Substitution analysis of an antibody Fv modelled against TusB

The target is protein TusB: MTAIQTLHILNKSPDHPRATRCLEMVAEEDCLLLIGGGVLLLATDNLPGISRVFALTQDLDARGLANLAGNVSAVDYAEMVSLSVQAQRVISW

The starting Fv, with each chain numbered sequentially: VH: QVQLVQSGAEVKKPGASVKVSCKAFGYTSTFYHIHWVRQAPGQGLEWVGWIDMDADRTNYAQKFQGRVTMTRDTSISTAYMELSRLRSDDTAVYYCARQGGGQGKLDIWGQGTMVTVSS VL: DIQMTQSPSSVSASVGDRVTIACRASESVNKYLNWYQQRPGKAPQLLIYAASKLFSGVPSRFSGSGSGTDFTLTINSLQPEDFATYYCQQNRGVRWTFGGGTKLEIK

Modelled complex:
């Protein structure tokens, strides 16, 4: 059975102080979901080495990043809801 | 210890299909992708695609679109790759490998499965 | 898709030599570049990820450098067990690609 201890949802661009804090707090067993401006993390070289990183497909498409998402699992809205329900904790940044 | 064990060698005729399995041992989670990488005799590595073991999502190399199907059975921690309409240039060793992190590295590899396509 | 070009295709060297292998991407892959070693008859093994990060258990004589389009793998004191083929691989694009490989032969 798959368990998510903490799901971190990041909607801030990589240069925002909360994005930095989010990346500092993500533990190896956690999951990171990038939405909104948070998907711009894919344009950097600083993706965390945690077990799973997700990005909302709509936000990737809106920013022209879909072809550069080789390191993340792209998810739709229904999958985002499913991840949130599976997690023990959800932290929005 | 974590390892991937693949099904045995296959000999097929052109036009047939082959289904290779990759069973994961020592995992407690489905939060990983299984990648398939093939290597024709004397040739380099060629990425075929991946399957997300949790969400049953797939992503295939363009040259395999329409011929490859990747599936999984999470109850037995097993990924499958099926390649259809085989031709002689599909003769290769097919590897499965795990991506277990956001930095996209293939840190654990199966032993490989030889698929030979000959008339 | 992002094309990966390795050079040289093969190299002969002696134990103790320093060997450098190059990898070039057709467009920027930032630091999303891995190196693998494949010994004859074996599955590939990860050496370097994120261009320069040494995977656990890999000897320190291996190093990687570069970003963007140009990358190198360096072996600083070649050992007999380093006789193998080396592959670079990019994972910035949604479809991953490998370089053509560099076969390292020991004189």
């Amino acid at each position: 059975m798959t368990a998510i201890q903490t799901l971190h949802i990041l909607n801030k661009s990589p240069d925002h102080p909360r994005a930095t804090r989010c990346l500092e707090m993500v533990a190896e067993e956690d999951c990171l979901l990038l939405i909104g401006g948070g998907v711009l993390l894919l344009a950097t070289d600083n993706l965390p080495g945690i077990s799973r990183v997700f990005a909302l497909t709509q936000d990737l498409d809106a920013r022209g990043l879909a072809n550069l998402a080789g390191n993340v699992s792209a998810v739709d809205y229904a999958e985002m809801v499913s991840l949130s329900v599976q997690a023990q904790r959800v932290i929005s940044w | 210890q974590v390892q991937l064990v693949q099904s045995g060698a296959e000999v097929k005729k052109p036009g047939a299909s082959v289904k290779v399995s990759c069973k994961a041992f020592g995992y407690t989670s489905t939060f990983y992708h299984i990648h398939w990488v093939r290597q024709a005799p004397g040739q380099g590595l060629e990425w075929v695609g991946w399957i997300d073991m949790d969400a049953d999502r797939t992503n295939y190399a363009q040259k395999f679109q329409g011929r490859v199907t990747m599936t999984r059975d999470t109850s037995i921690s097993t990924a499958y790759m099926e390649l259809s309409r085989l031709r002689s240039d599909d003769t290769a060793v097919y590897y499965c490998a795990r991506q277990g992190g956001g930095q996209g590295k293939l840190d654990i590899w199966g032993q490989g499965t030889m698929v030979t396509v000959s008339s | 898709d992002i094309q990966m070009t390795q050079s040289p295709s093969s190299v002969s060297a002696s134990v103790g030599d320093r060997v450098t292998i190059a990898c070039r991407a057709s467009e920027s892959v930032n630091k999303y570049l891995n190196w693998y070693q494949q010994r004859p008859g074996k599955a590939p093994q990860l050496l370097i990820y994120a261009a320069s990060k040494l995977f656990s258990g890999v000897p320190s004589r291996f190093s990687g450098s570069g970003s963007g389009t140009d990358f190198t793998l360096t072996i600083n004191s070649l050992q007999p067990e380093d006789f193998a083929t080396y592959y670079c691989q990019q994972n910035r694009g949604v479809r991953w690609t490998f370089g053509g490989g560099t076969k390292l032969e020991i004189k």

No measured data enter this document; structures and binding effects alike are predicted.

Mutant 1. With heavy-chain G100K in place, predicted binding is stronger than for the starting design. Gly100, in CDR-H3, has no steady target contact, and the lysine only grazes target Ser51, while heavy-chain Arg57 loses its hydrogen bond to the target Ala74 backbone. These contacts do not explain the gain, although replacing glycine may restrain the loop. This mutant becomes the incumbent.

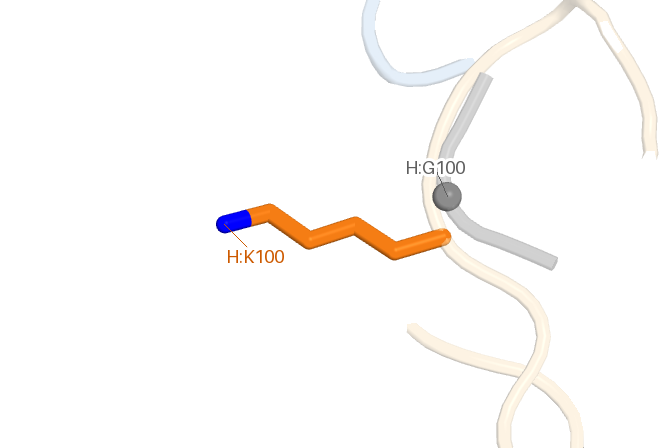
Heavy-chain G100K, with the old residue gray and the new one orange; target residues, blue in close-ups, are too distant to be drawn here. Throughout, dashed lines are the polar contacts of just the one model drawn; a bond that most other predictions lack is treated as absent in the text.

Mutant 2. Carrying heavy-chain K105Q, the binder shows improved predicted binding over the incumbent. Lys105 in CDR-H3 makes no lasting contact, whereas glutamine hydrogen-bonds to the backbone of target Gly49, suggesting that a neutral amide suits this target loop. Other contacts shift too: heavy-chain Tyr32 now rests against target Arg52, which loses its salt bridge to heavy-chain Asp52. The substitution is retained.

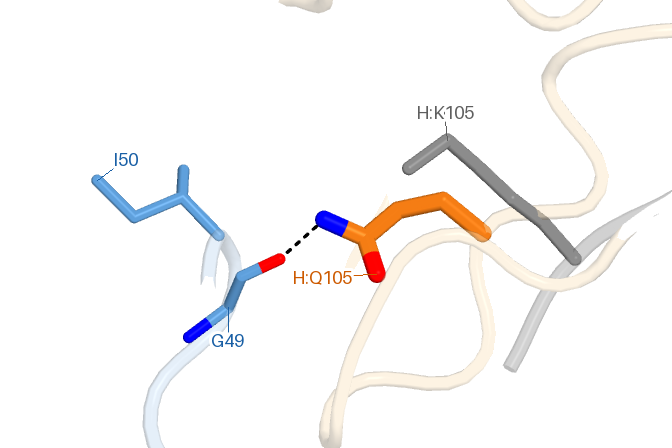
Heavy-chain K105Q with target Gly49 and Ile50.

Mutant 3. One would expect the mutant combining heavy-chain S29W and light-chain G93L to bind about as tightly as the incumbent. Neither serine nor tryptophan engages the target from this CDR-H1 position. In CDR-L3, leucine brushes target Asn67 and Leu68 as glycine does, so the added bulk apparently finds little to pack against. Neither substitution is kept.

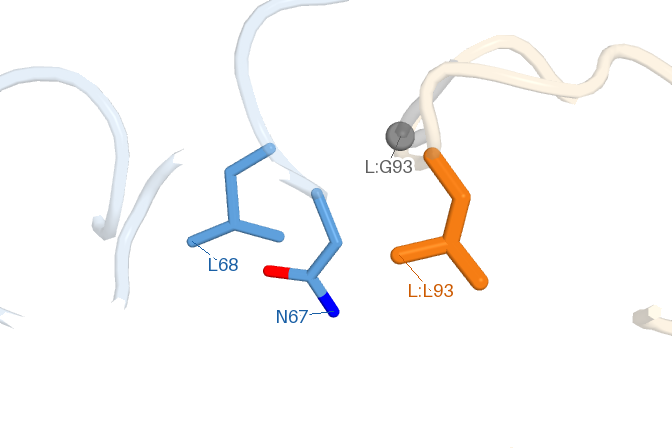
Light-chain G93L with target Asn67 and Leu68.

Mutant 4. Following heavy-chain D54F, the binder is predicted to bind far more strongly than the incumbent. The CDR-H2 aspartate contacts only target Phe54; the phenylalanine also reaches target Val75 on a strand and Glu79 and Leu83 on a helix. An aromatic ring probably covers this largely nonpolar patch better than a carboxylate, which is costly to remove from water. The substitution is carried forward.

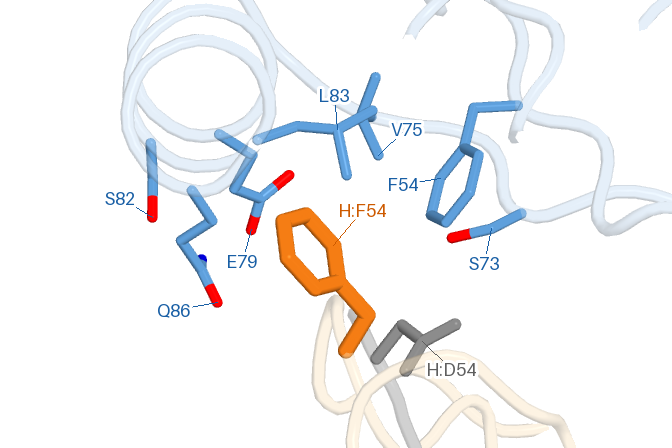
Heavy-chain D54F with target residues including Phe54, Val75, Glu79 and Leu83.

Mutant 5. Per the model, binding after heavy-chain Y32W moves neither up nor down relative to the incumbent. Tyrosine and tryptophan at this CDR-H1 position both lie against target Arg52, and the larger ring finds no additional partner. Tyrosine stays.

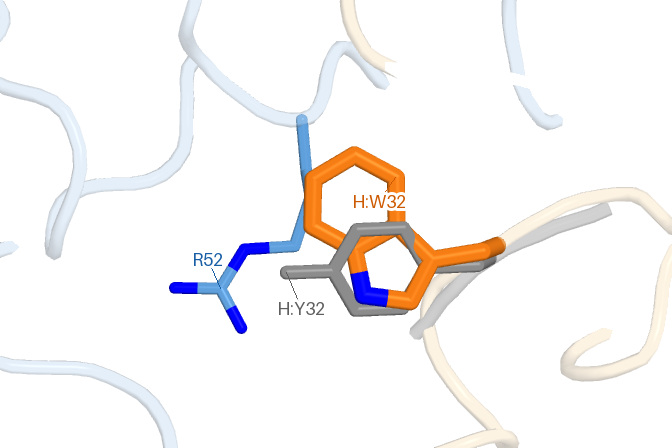
Heavy-chain Y32W with target Arg52.

Mutant 6. Together, heavy-chain Q99S and Q103P push predicted binding far below that of the incumbent. In CDR-H3, Gln99 hydrogen-bonds to the backbone of target Asn71, and Gln103 to that of target Asp45 and Leu47. Ser99 loses steady contact, while Pro103 packs along target residues 47 to 49 but cannot donate a hydrogen bond. The lost bonds probably matter, though the two effects cannot be separated. Both glutamines stay.

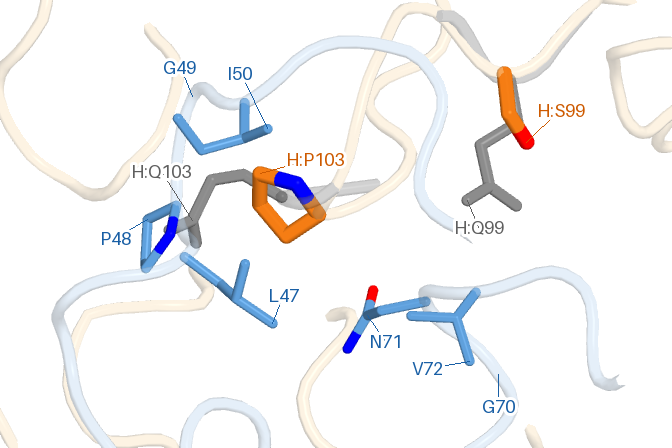
Heavy-chain Q99S and Q103P with target Leu47 to Ile50 and Gly70 to Val72.

Mutant 7. With heavy-chain K100T in place, computed binding is about the same as for the incumbent. In the incumbent, Lys100 now forms a salt bridge with target Glu28 and contacts target Ile50; threonine merely skims target Ser51. The salt bridge thus seems dispensable, and the benefit in mutant 1 may owe more to replacing glycine than to adding charge. Lysine remains.

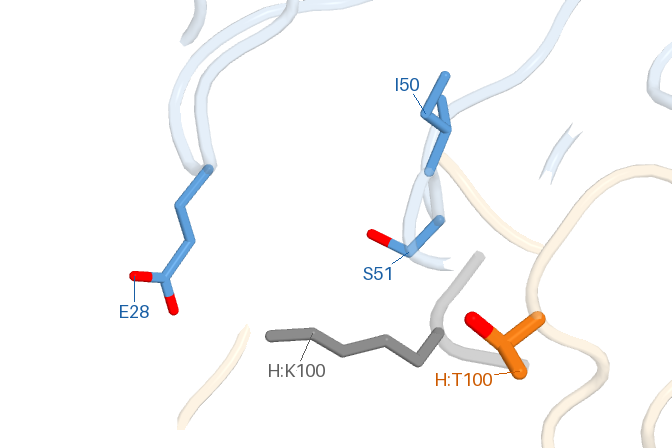
Heavy-chain K100T with target Glu28, Ile50 and Ser51.

Mutant 8. Carrying heavy-chain K100L and light-chain V94N, the binder is essentially unchanged from the incumbent in modelled binding. Leucine keeps the contact with target Ile50 but gives up the salt bridge. In CDR-L3, Val94 makes a main-chain hydrogen bond with target Asn67; asparagine still touches that residue but bonds to the backbone of target Ala66 and Gly70 instead. The exchanges may balance, and the incumbent stands.

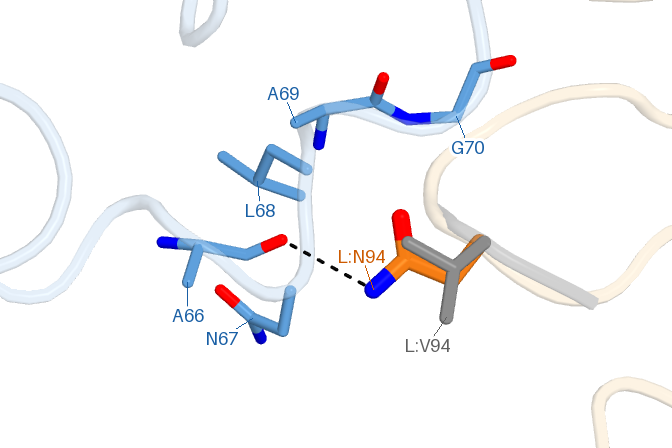
Light-chain V94N with target Ala66 to Gly70.

Mutant 9. One would expect the mutant bearing heavy-chain S29N and light-chain K31E to bind more tightly than the incumbent. Asn29 lightly touches target Ala3, where serine has no steady contact. In CDR-L1, Glu31 lies against target Asp45 as lysine does and adds a hydrogen bond from its own backbone, despite bringing like charges together. Heavy-chain Phe31, Tyr32 and His33 also gain hydrogen bonds to target Arg52. Neither substitution can be credited alone, and both are carried forward.

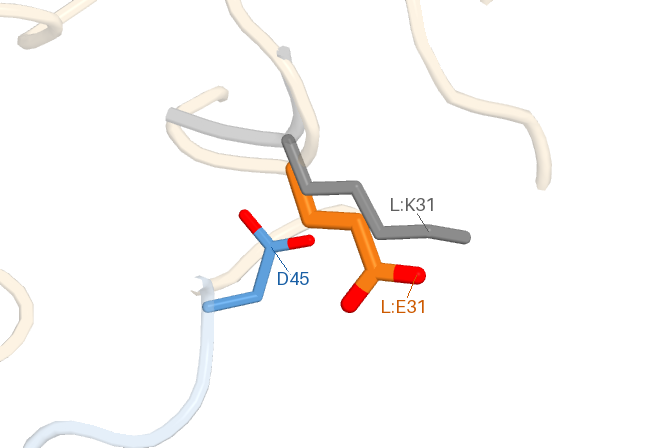
Light-chain K31E with target Asp45.

Mutant 10. Following heavy-chain G102D and light-chain Y49I, the binder is predicted to bind about as strongly as the incumbent. Gly102 in CDR-H3 makes main-chain hydrogen bonds with target Pro48 and Ser51; aspartate bonds to the backbone of target Gly49 and Ile50 instead. In the light-chain framework, isoleucine loses the tyrosine's marginal contacts. The three new bonds to target Arg52 also disappear, so gains may offset losses. Neither substitution is adopted.

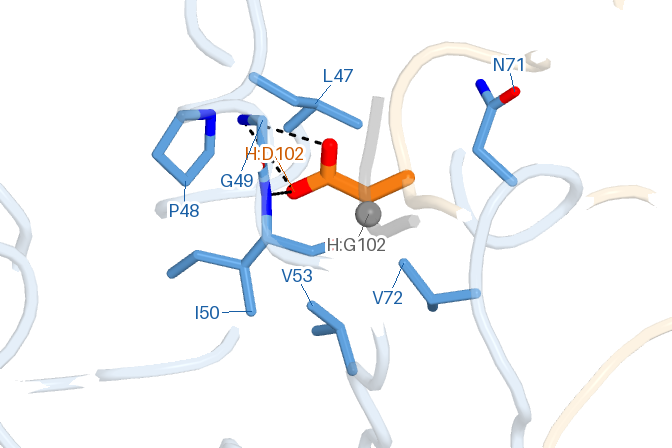
Heavy-chain G102D with target residues including Leu47, Gly49, Ile50 and Val53.

Mutant 11. Per the model, binding after heavy-chain N29G stays about level with the incumbent. Glycine gives up only the faint contact with target Ala3, suggesting that the asparagine side chain contributes little. The incumbent is unchanged.

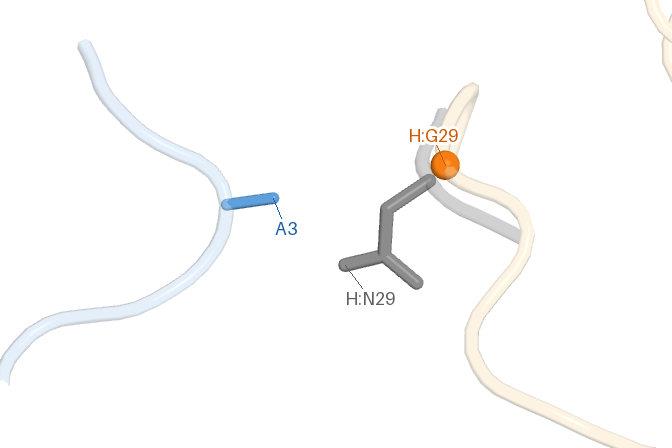
Heavy-chain N29G with target Ala3.

Mutant 12. Heavy-chain D52T pushes predicted binding sharply downward from the incumbent. Asp52 in CDR-H2 forms a salt bridge with target Arg52 and a hydrogen bond with target Ser73. The threonine mutant cannot be placed reliably on the target, so its contacts are unknown, and loss of the carboxylate's interactions is only a plausible cause. Aspartate is kept.

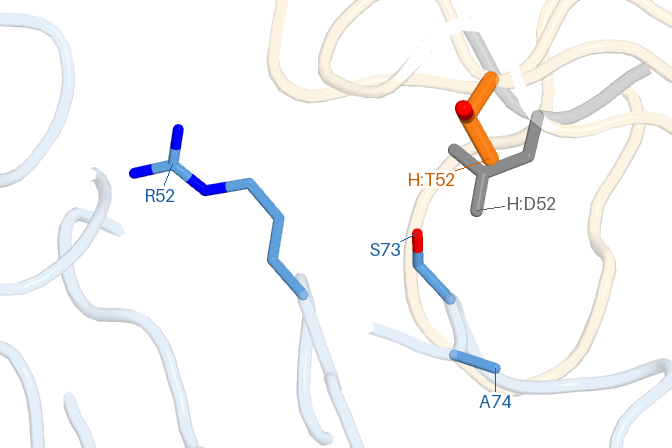
Heavy-chain D52T with target Arg52, Ser73 and Ala74.

Mutant 13. With heavy-chain Q103A in place, modelled binding is weaker than for the incumbent. Glutamine lies along target Leu47, Pro48 and Gly49 and hydrogen-bonds to the backbone of target Asp45, Leu47 and Pro48. Alanine retains only packing against Gly49, presumably because a methyl group offers neither the reach nor the amide. The substitution is dropped.

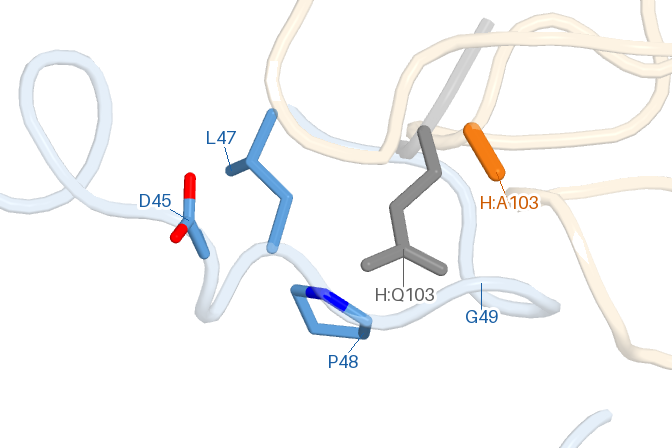
Heavy-chain Q103A with target Asp45, Leu47, Pro48 and Gly49.

Mutant 14. Carrying heavy-chain G101S, the binder roughly matches the incumbent in predicted binding. Gly101 in CDR-H3 makes only glancing contacts, whereas serine hydrogen-bonds to the backbone of target Arg52, Val53 and Ser73. Heavy-chain residues 31 to 33 lose their bonds to target Arg52, however, which may cancel any benefit. Glycine stays.

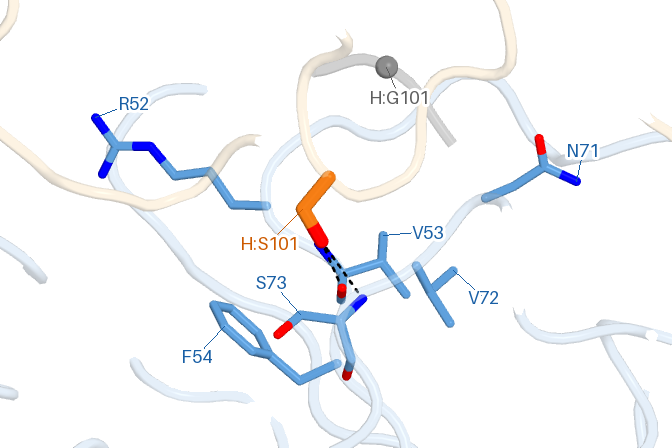
Heavy-chain G101S, with the old binder laid onto the new pose, beside target residues including Arg52, Val53 and Ser73.

Mutant 15. One would expect the heavy-chain H33Y mutant to bind far more weakly than the incumbent. His33 in CDR-H1 hydrogen-bonds to target Arg52 and rests on Ser73; tyrosine leans on that arginine and bonds to the backbone of target Val72 and Ser73. Meanwhile, heavy-chain Asp52 loses its packing against target Ser73, heavy-chain Arg57 its salt bridge with target Asp76, and heavy-chain Gln99 its bond to target Asn71. The larger ring probably disturbs its neighbours. Histidine is kept.

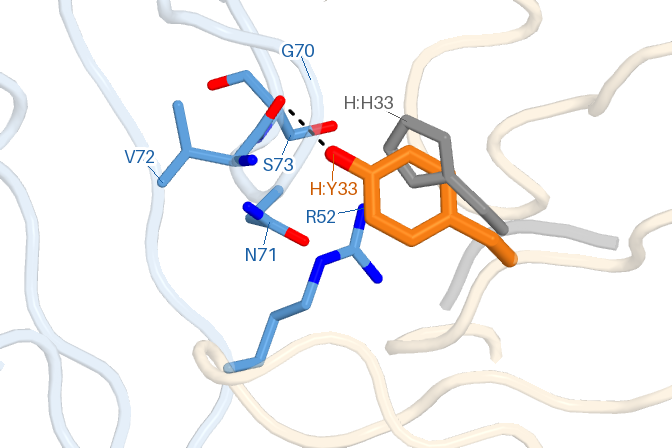
Heavy-chain H33Y with target Arg52 and Gly70 to Ser73.

Mutant 16. Following heavy-chain Q103S, the binder is predicted to bind more weakly than the incumbent. Serine only skirts target Leu47 to Gly49 and makes none of the glutamine's hydrogen bonds, suggesting that polarity without length is insufficient. The three CDR-H1 bonds to target Arg52 also vanish, as with alanine, but mutant 14 loses them at no net cost. Glutamine stays.

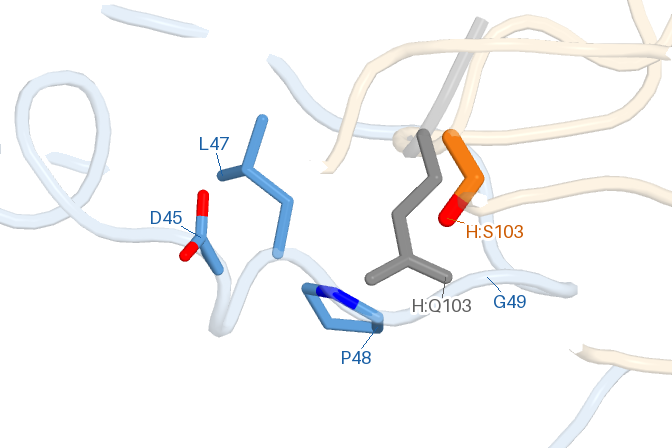
Heavy-chain Q103S with target Asp45, Leu47, Pro48 and Gly49.

The best design overall is mutant 9, which carries heavy-chain S29N, D54F, G100K and K105Q and light-chain K31E. Its interface is modelled with confidence, and it is predicted to bind far more strongly than the starting Fv.

Its sequence: VH: QVQLVQSGAEVKKPGASVKVSCKAFGYTNTFYHIHWVRQAPGQGLEWVGWIDMFADRTNYAQKFQGRVTMTRDTSISTAYMELSRLRSDDTAVYYCARQKGGQGQLDIWGQGTMVTVSS VL: DIQMTQSPSSVSASVGDRVTIACRASESVNEYLNWYQQRPGKAPQLLIYAASKLFSGVPSRFSGSGSGTDFTLTINSLQPEDFATYYCQQNRGVRWTFGGGTKLEIK

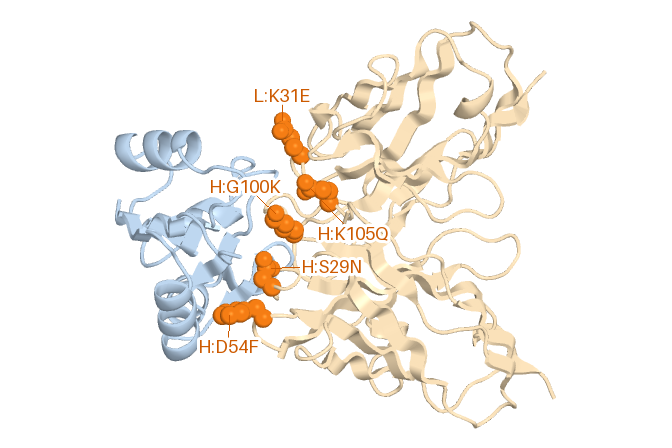
The whole final complex, with the target pale blue, the binder pale orange and the side chains that differ from the start as orange spheres.

Against TusB, the predictions favor a hydrophobic anchor supported by well-fitted polar contacts. On the heavy chain, they favor phenylalanine at position 54 over target Phe54, Val75 and Leu83, with aspartate at 52 and histidine at 33 facing target Arg52 and Ser73. They also favor long, neutral amides that reach the backbone of the target's loops: heavy-chain Gln103 and Gln105, and possibly Gln99, which is never varied alone. Heavy-chain position 100 appears to need a side chain but no charge, while heavy-chain position 29 is permissive. Light-chain Glu31 is favored only as part of a tested pair.

The predictions argue against shortening heavy-chain Gln103, replacing heavy-chain Asp52 with threonine, enlarging heavy-chain His33 to tyrosine, or leaving aspartate on the nonpolar patch. Extra bulk without a partner brings no predicted gain, and neither do new hydrogen bonds made at the expense of several existing ones.